# Designing a minibinder for a bacterial TIM barrel protein

The target is a bacterial protein containing a xylose isomerase-like TIM barrel domain. Its binding site spans helices and loops, mixing tyrosines with acidic and basic side chains.

Target sequence: MLTLSTDTLKGYSLDRIFRFAKELEIDGIDLAIDLKQYDTLSADYLIELKEKYKLPITSIQTPSVSSINTVLSAIELAKKINCRIIIVQPPKLLNHKYASWLKKKVPLIRKKESISIALENAPNKTYLGFIPEYTMNNLNELKNFKHACLDTTRVAQRKEDLIRVYTVLKDYLVHIHLSNMYRNKSYYLPQTGVLPMESFLAKLKQENYKGAISIKVNPKHIEAEDAEKAKTNLKDIKKFYEKYFINS

Starting binder, 65 residues: MREAALRQPDAFVRRIAHDDELVRAFLRYFGRTDPQVRRFYRRYMRLDEFRRYLKHYVLFTAARR

The two are predicted to dock like this:
């Protein structure tokens, strides 16, 4: 299924983001929580938007720096709005409590709540060339978390092979953030850039990937300040997805 | 303006359901005073979108007080 990350239209109201997704016949919303934006936190508001536009919220992204509290808050929101996928970020290097909690408590929560809590590949920035910014962020650790989200721009930033990363994660992959890297611009349109997105989408289809594929691009790259250009760019992304995932 | 709505949130919500002029007054007020409304709606706003935003803003904010 094709979904739309609310970060792709950051700066729009959620009501307008839902309206765009409905008009473009996108299958659902991938909600990015922003702690400074009440509308991403209000279950009643989100339920009203789902009902008005007849669009599910298929996934919730925690804030970019995840913690036990932000993940617990996302779990409570997910329960209230009947969302079954939560995407979390790996721990910052020194956040041992969050790392331990992810390993020990998340498997119990998944079973109890019937919610997939998926770990996303983070940037692999290092301090001084060898001190990683994140823990639980190498490919084997992402696989061993058993529920994975793959951000394709982060694969390019990490200088990894997209097909190889997919092959390692595929049995645990529940969500994909779809974007490309073009002339060093991150979160560019999926069809344009250094990643082999055509082959990637065809391989997802061939191997019967059942999870969500979420459009997550930088708003400036779809010209989001112009609503009609944003719609045209999103429509082009949807056509690319259909050509290589649906009709391949 | 905000404090009166937060004091009696359910009555406020009932009133704005039918009172377009009150909703427009709040839109102008929030457009001047609330960075989120200024940022999110600066190109154009539909009145129905802001009515929905305002309803849930008041209910969410009142519940947390």
């Amino acid at each position: 299924m094709l979904t739309l990350s609310t970060d792709t239209l950051k700066g729009y109201s959620l009501d307008r983001i839902f309206r765009f997704a409905k008009e473009l016949e996108i299958d659902g919303i991938d909600l990015a929580i922003d702690l400074k934006q009440y509308d991403t936190l209000s279950a009643d508001y989100l339920i009203e938007l789902k009902e008005k536009y007849k669009l599910p919220i298929t996934s919730i992204q925690t804030p970019s720096v995840s913690s036990i509290n932000t993940v617990l808050s996302a779990i409570e929101l997910a329960k209230k709005i009947n969302c079954r996928i939560i995407i979390v970020q790996p721990p910052k290097l020194l956040n041992h409590k969050y790392a331990s909690w992810l390993k020990k408590k998340v498997p119990l929560i998944r079973k109890k709540e019937s919610i997939s809590i998926a770990l996303e590949n983070a940037p692999n920035k290092t301090y001084l060339g060898f001190i990683p910014e994140y823990t639980m962020n190498n490919l084997n650790e992402l696989k061993n978390f058993k529920h994975a989200c793959l951000d394709t721009t982060r694969v390019a930033q990490r200088k990894e092979d997209l097909i190889r990363v997919y092959t390692v994660l595929k049995d645990y992959l529940v969500h994909i953030h779809l974007s490309n890297m073009y002339r060093n611009k991150s979160y560019y349109l999926p069809q344009t850039g250094v990643l082999p997105m055509e082959s990637f989408l065809a391989k997802l289809k061939q191997e019967n990937y059942k999870g969500a594929i979420s459009i997550k691009v930088n708003p400036k790259h779809i010209e989001a300040e112009d609503a009609e250009k944003a719609k045209t760019n999103l429509k082009d992304i949807k056509k690319f997805y259909e050509k290589y995932f649906i009709n391949s | 303006m905000r404090e009166a709505a937060l004091r009696q949130p359910d009555a406020f919500v009932r009133r704005i359901a039918h009172d377009d002029e009150l909703v427009r007054a709040f839109l102008r007020y929030f457009g001047r005073t609330d960075p989120q409304v200024r940022r999110f709606y600066r190109r154009y706003m539909r009145l129905d979108e802001f009515r929905r935003y305002l309803k849930h803003y008041v209910l969410f904010t009142a519940a947390r007080r």

All structures and outcomes here come from computation, not from experiment. Each design mutates the current lead, initially the starting binder, and is compared with it.

## Q36I/H56W

Q: Binder Gln36 hydrogen-bonds to target Gln37 and Asp39. Binder His56 hydrogen-bonds to target Glu48 and rests against Tyr38, Asp44 and Tyr45. How do isoleucine and tryptophan fare in their places?

A: The design ranks worse, with no reliable binding pose. Lost hydrogen bonds or crowding by tryptophan could be responsible.

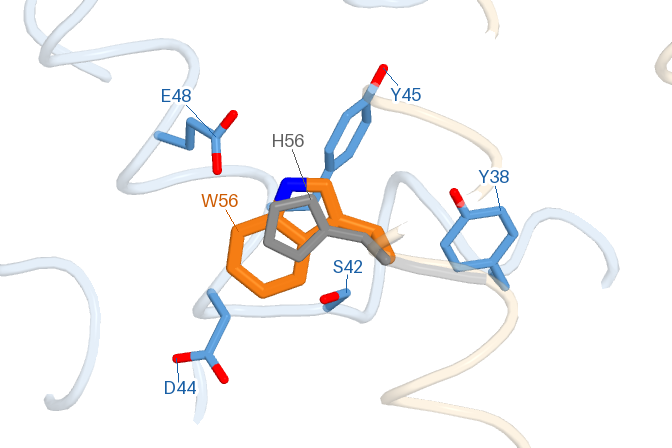
H56W on the lead's pose, with the old side chain gray, the new one orange, and target Tyr38, Asp44, Tyr45 and Glu48 blue. Only one of the repeated predictions is pictured each time, with dashes for its possible hydrogen bonds; the description keeps to bonds found in a majority of the models.

## Y53R/Y57K

Q: Tyr53 and Tyr57, in binder helix 5, each lie against target Tyr38 and make a backbone hydrogen bond to it. What if both become positively charged?

A: The pair comes out behind in the prediction, and its placement is uncertain. Flexible, charged chains probably cover the target's ring less well than aromatic ones.

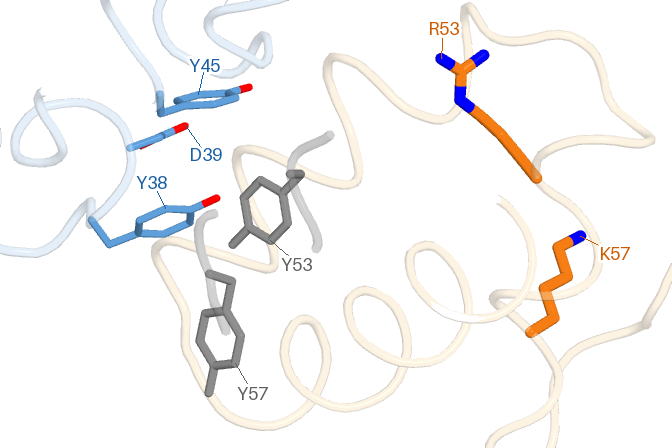
Y53R/Y57K overlaid on the lead's pose, near target Tyr38, Asp39 and Tyr45.

## Q36D

Q: What happens when binder Gln36, the helix 4 partner of target Gln37 and Asp39, becomes aspartate?

A: The modelled interface deteriorates, leaving no dependable pose. Aspartate is shorter, cannot donate the amide's hydrogen bonds and may repel target Asp39.

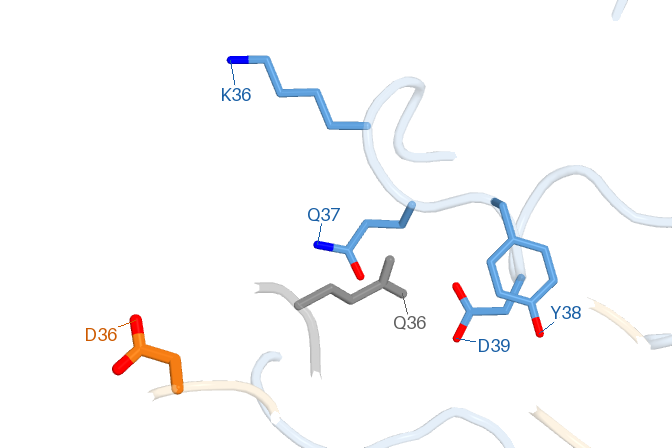
Q36D on the lead's pose, beside target Gln37 and Asp39.

## F60Q

Q: Phe60, in binder helix 5, covers target Tyr38, Leu41 and Ser42. How does glutamine compare?

A: It ranks worse, and the binder cannot be placed with confidence. A polar amide likely suits this largely hydrophobic patch less than a ring does.

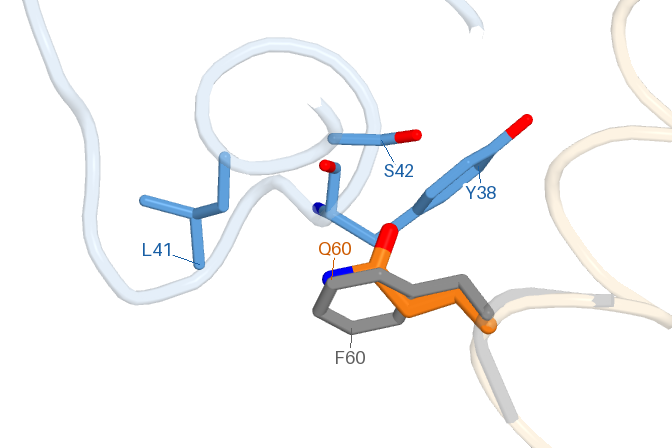
F60Q on the lead's pose, with target Tyr38, Leu41 and Ser42.

## F40S

Q: Phe40, in binder helix 4, leans on the target loop at Gly11 and Tyr12. What does serine do here?

A: The modelled interface improves greatly, and this design becomes the current lead. Ser40 hydrogen-bonds to the backbone of target Ser13. A small hydroxyl apparently suits the loop's exposed backbone better than a bulky ring.

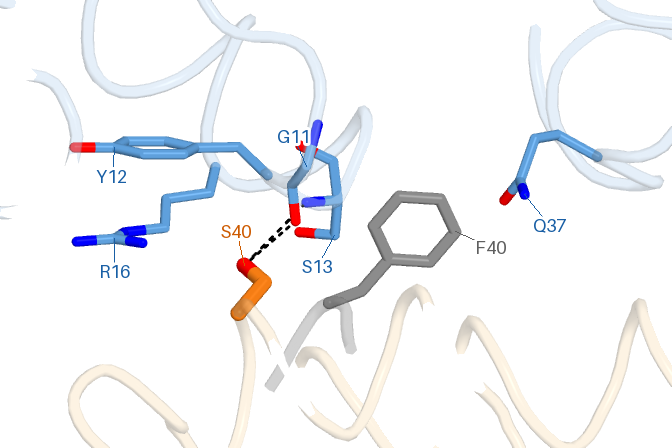
F40S beside target Gly11, Tyr12 and Ser13.

## S40F/F60W

Q: Binder Ser40 bonds to the target's Ser13 backbone, while binder Phe60 covers target Tyr38, Leu41 and Ser42. What if position 40 returns to phenylalanine and position 60 becomes tryptophan?

A: The ranking is about level, so the lead stays. Phe40 finds no consistent contact, and Trp60 covers the same patch as before. Since serine alone helped so much, tryptophan may be offsetting its loss.

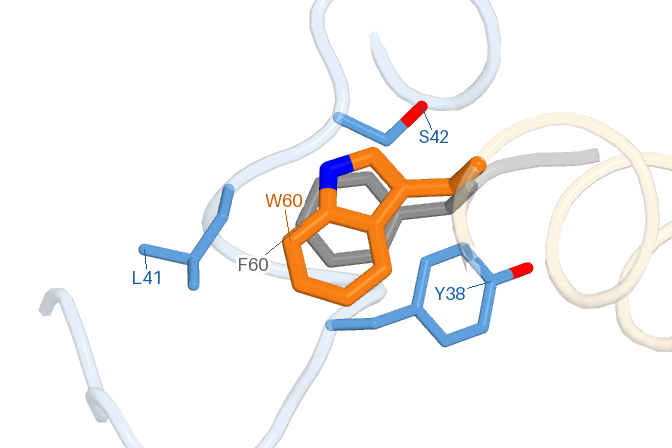
F60W against target Tyr38, Leu41 and Ser42.

## R46W/Y57Q

Q: Binder loop residue Arg46 touches the like-charged target Arg19, and binder Tyr57 meets target Tyr38. What follows from tryptophan and glutamine at these positions?

A: The design ranks far worse and has no trustworthy pose. Losing the Tyr57 ring is a plausible cause, though added bulk in the binder loop could also matter.

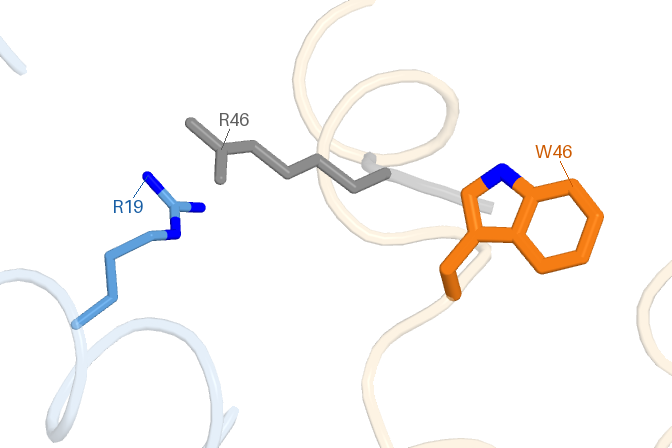
R46W overlaid on the lead's pose, next to target Arg19.

## S40T/R52P

Q: Binder Ser40 bonds to target Ser13. Arg52, in binder helix 5, forms salt bridges with target Asp15 and Glu48. How do threonine and proline compare?

A: They come out far behind in the prediction, with the pose unresolved. Proline cannot form those bridges and probably distorts the helix, but threonine's share is unknown.

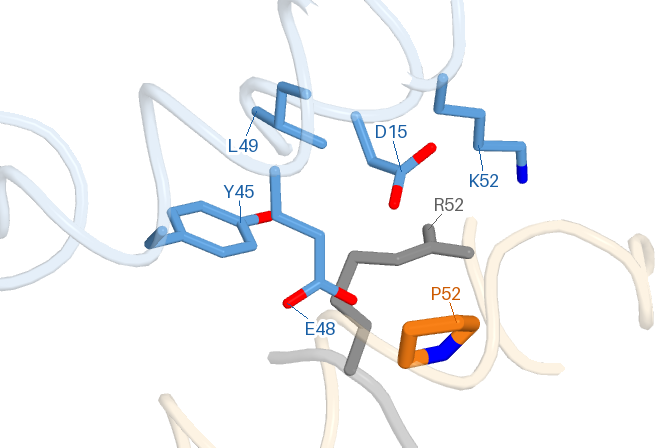
R52P on the lead's pose, facing target Asp15, Tyr45, Glu48 and Lys52.

## R39H/F60V

Q: Binder Arg39 grazes target Gly11, and binder Phe60 sits over target Tyr38, Leu41 and Ser42. What is the effect of histidine at 39 and valine at 60?

A: The modelled interface deteriorates sharply, and no clear pose emerges. Valine may be too short to cover the patch, although the histidine could contribute.

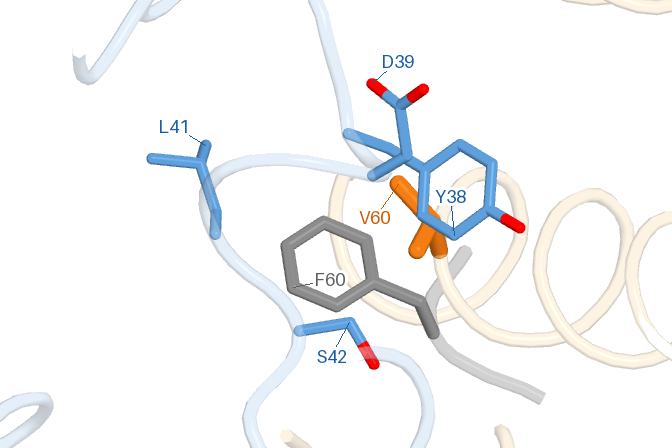
F60V on the lead's pose, near target Tyr38, Leu41 and Ser42.

## E49V/F60Y

Q: Binder Glu49 forms a salt bridge with target Arg19 while lying close to the like-charged Asp15. What if it becomes valine, and binder Phe60, beside target Leu41, becomes tyrosine?

A: This design ranks far worse, without a reliable placement. The cost may lie in the lost salt bridge, a hydroxyl on a hydrophobic patch, or both.

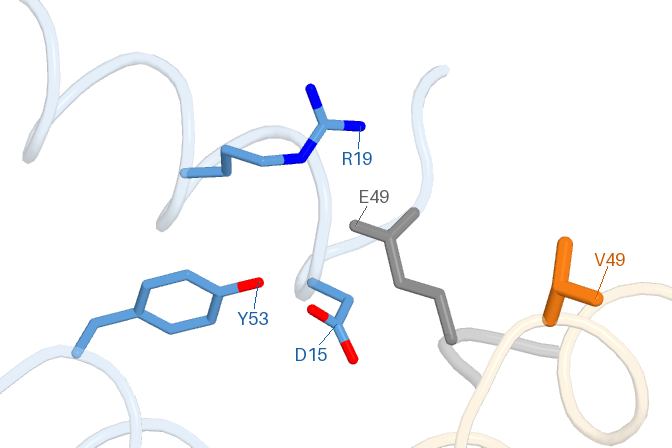
E49V on the lead's pose, with target Asp15, Arg19 and Tyr53.

## R2L

Q: Arg2, in binder helix 1, has no lasting contact with the target. How does leucine fare there?

A: It comes out far behind in the prediction, and the pose becomes uncertain. The interface contacts do not explain this result.

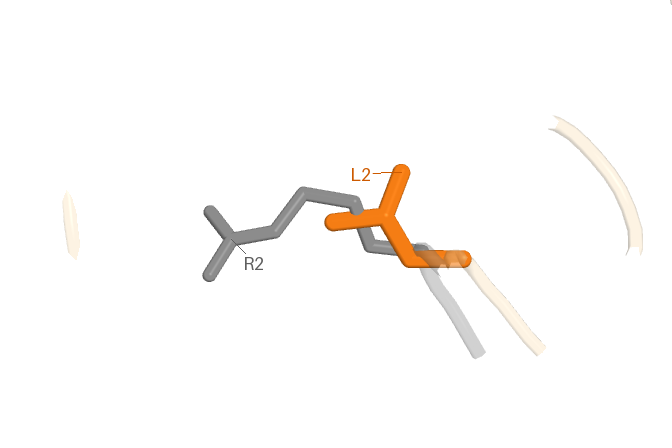
R2L on the lead's pose, with no target residue close enough to draw.

## Y44G/F60W

Q: Binder loop residue Tyr44 only brushes target Arg16, while binder Phe60 covers target Tyr38, Leu41 and Ser42. What do glycine and tryptophan do together?

A: The design ranks far better and becomes the current lead. Gly44 has no consistent target contact, Trp60 keeps the same partners, and binder Arg43 gains a hydrogen bond to the backbone of target Lys10. The larger ring may cover its patch more fully, and glycine may let the loop settle, but neither mutation is tested alone.

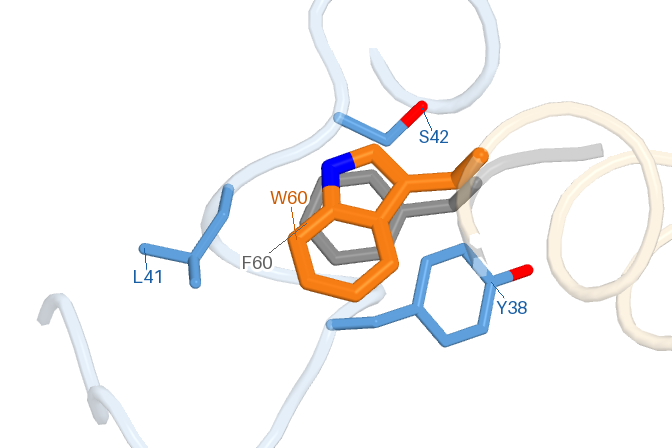
F60W beside target Tyr38, Leu41 and Ser42.

## Q36N/K55R

Q: Binder Gln36 touches target Gln37 and hydrogen-bonds to Asp39, while binder Lys55 pairs with target Glu48. How do the chemically similar asparagine and arginine compare?

A: The modelled interface deteriorates. Arg55 keeps the salt bridge, but Asn36 bonds to target Gln37 instead of Asp39, and binder Arg43 loses its bond to target Lys10. The shorter amide may fail to reach Asp39, though the two mutations' effects cannot be separated.

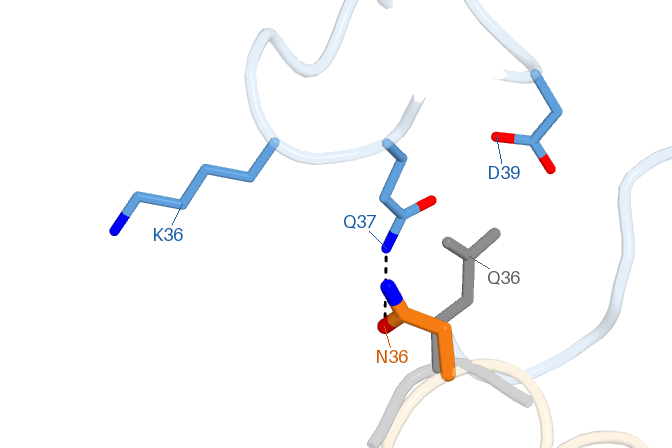
Q36N near target Lys36, Gln37 and Asp39.

## R2L/R46D

Q: Binder Arg2 has no regular target partner, and binder Arg46 lies against target Arg19. What happens with leucine at 2 and aspartate at 46?

A: The pair comes out ahead in the prediction and becomes the current lead. Asp46 forms a salt bridge with target Arg19. Target Arg16 gains a backbone hydrogen bond with binder Gly44 and a salt bridge with binder Glu49, while binder Arg43 loses its bond to target Lys10. Turning repulsion into attraction is the likely reason, since R2L alone ranked far worse in an earlier lead.

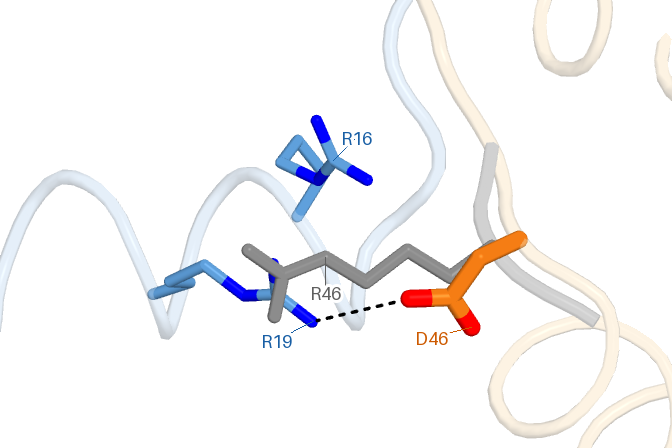
R46D facing target Arg16 and Arg19.

## Y53R

Q: Binder Tyr53 rests on target Tyr38 and Asp39, with a backbone hydrogen bond to Tyr38. What does arginine do as a single mutation?

A: The design ranks far worse and lacks a dependable pose. As with Y53R/Y57K, this suggests that the aromatic side chain matters, beyond any bond made by the backbone.

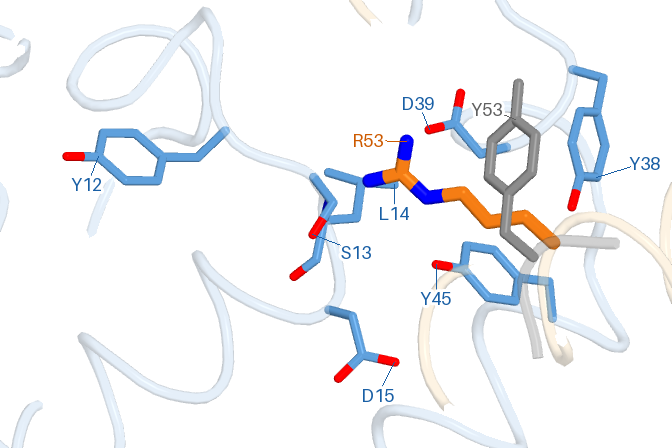
Y53R on the lead's pose, among target Ser13, Tyr38, Asp39 and Tyr45.

## G44T/H56K

Q: The backbone of binder Gly44 bonds to target Arg16. Binder His56 bonds to target Glu48 amid Tyr38, Asp44 and Tyr45. How do threonine and lysine fare?

A: The modelled interface deteriorates greatly, leaving the placement in doubt. Threonine may restrict the loop, or lysine may fit poorly where the compact histidine ring sat.

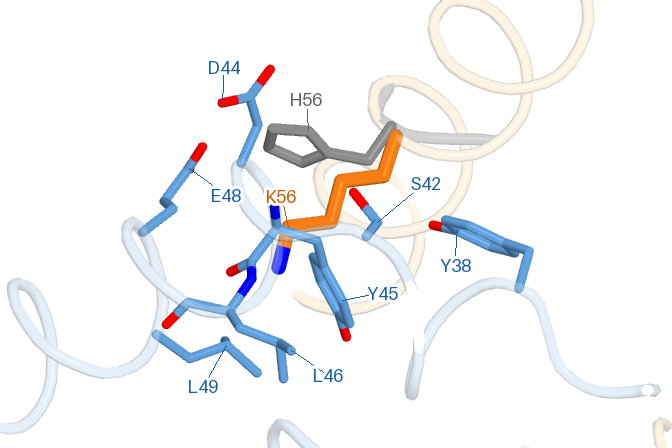
H56K on the lead's pose, with target Tyr38, Asp44, Tyr45 and Glu48.

## R2L/F40S/Y44G/R46D/F60W

The best design overall carries these mutations. It ranks far better than the start, and its interface is predicted with confidence.

Final sequence: MLEAALRQPDAFVRRIAHDDELVRAFLRYFGRTDPQVRRSYRRGMDLDEFRRYLKHYVLWTAARR

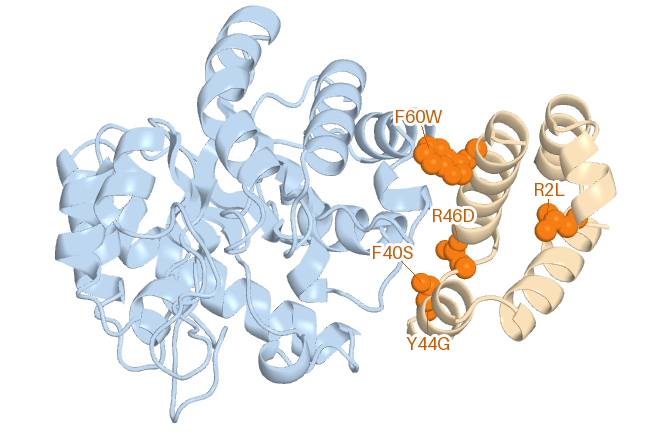
The final complex, with the target pale blue, the binder pale orange and side chains that differ from the start as orange spheres.

## What this target wants from a binder

Along binder helix 5, the predictions favor rings around target Tyr38: Tyr53, His56, Tyr57 and a large aromatic at 60, with tryptophan in the best design. Charged binder residues lie alongside. Glu49 pairs with target Arg16 and Arg19, Arg52 with target Asp15, and Lys55 with target Glu48. Most of these positions change only in pairs, so their individual weights are uncertain.

In binder helix 4 and the following loop, the predictions favor glutamine at 36 to reach target Asp39 and a small serine at 40 to meet the target's Ser13 backbone. They also appear to favor a flexible glycine at 44 and an acid at 46, opposite target Arg16 and Arg19.

Designs tend to rank worse when the binder's interface rings give way to small or flexible polar side chains, when its salt bridges are removed, or when proline enters helix 5. The predictions also argue against an acid at binder position 36 and, less directly, a positive charge at 46.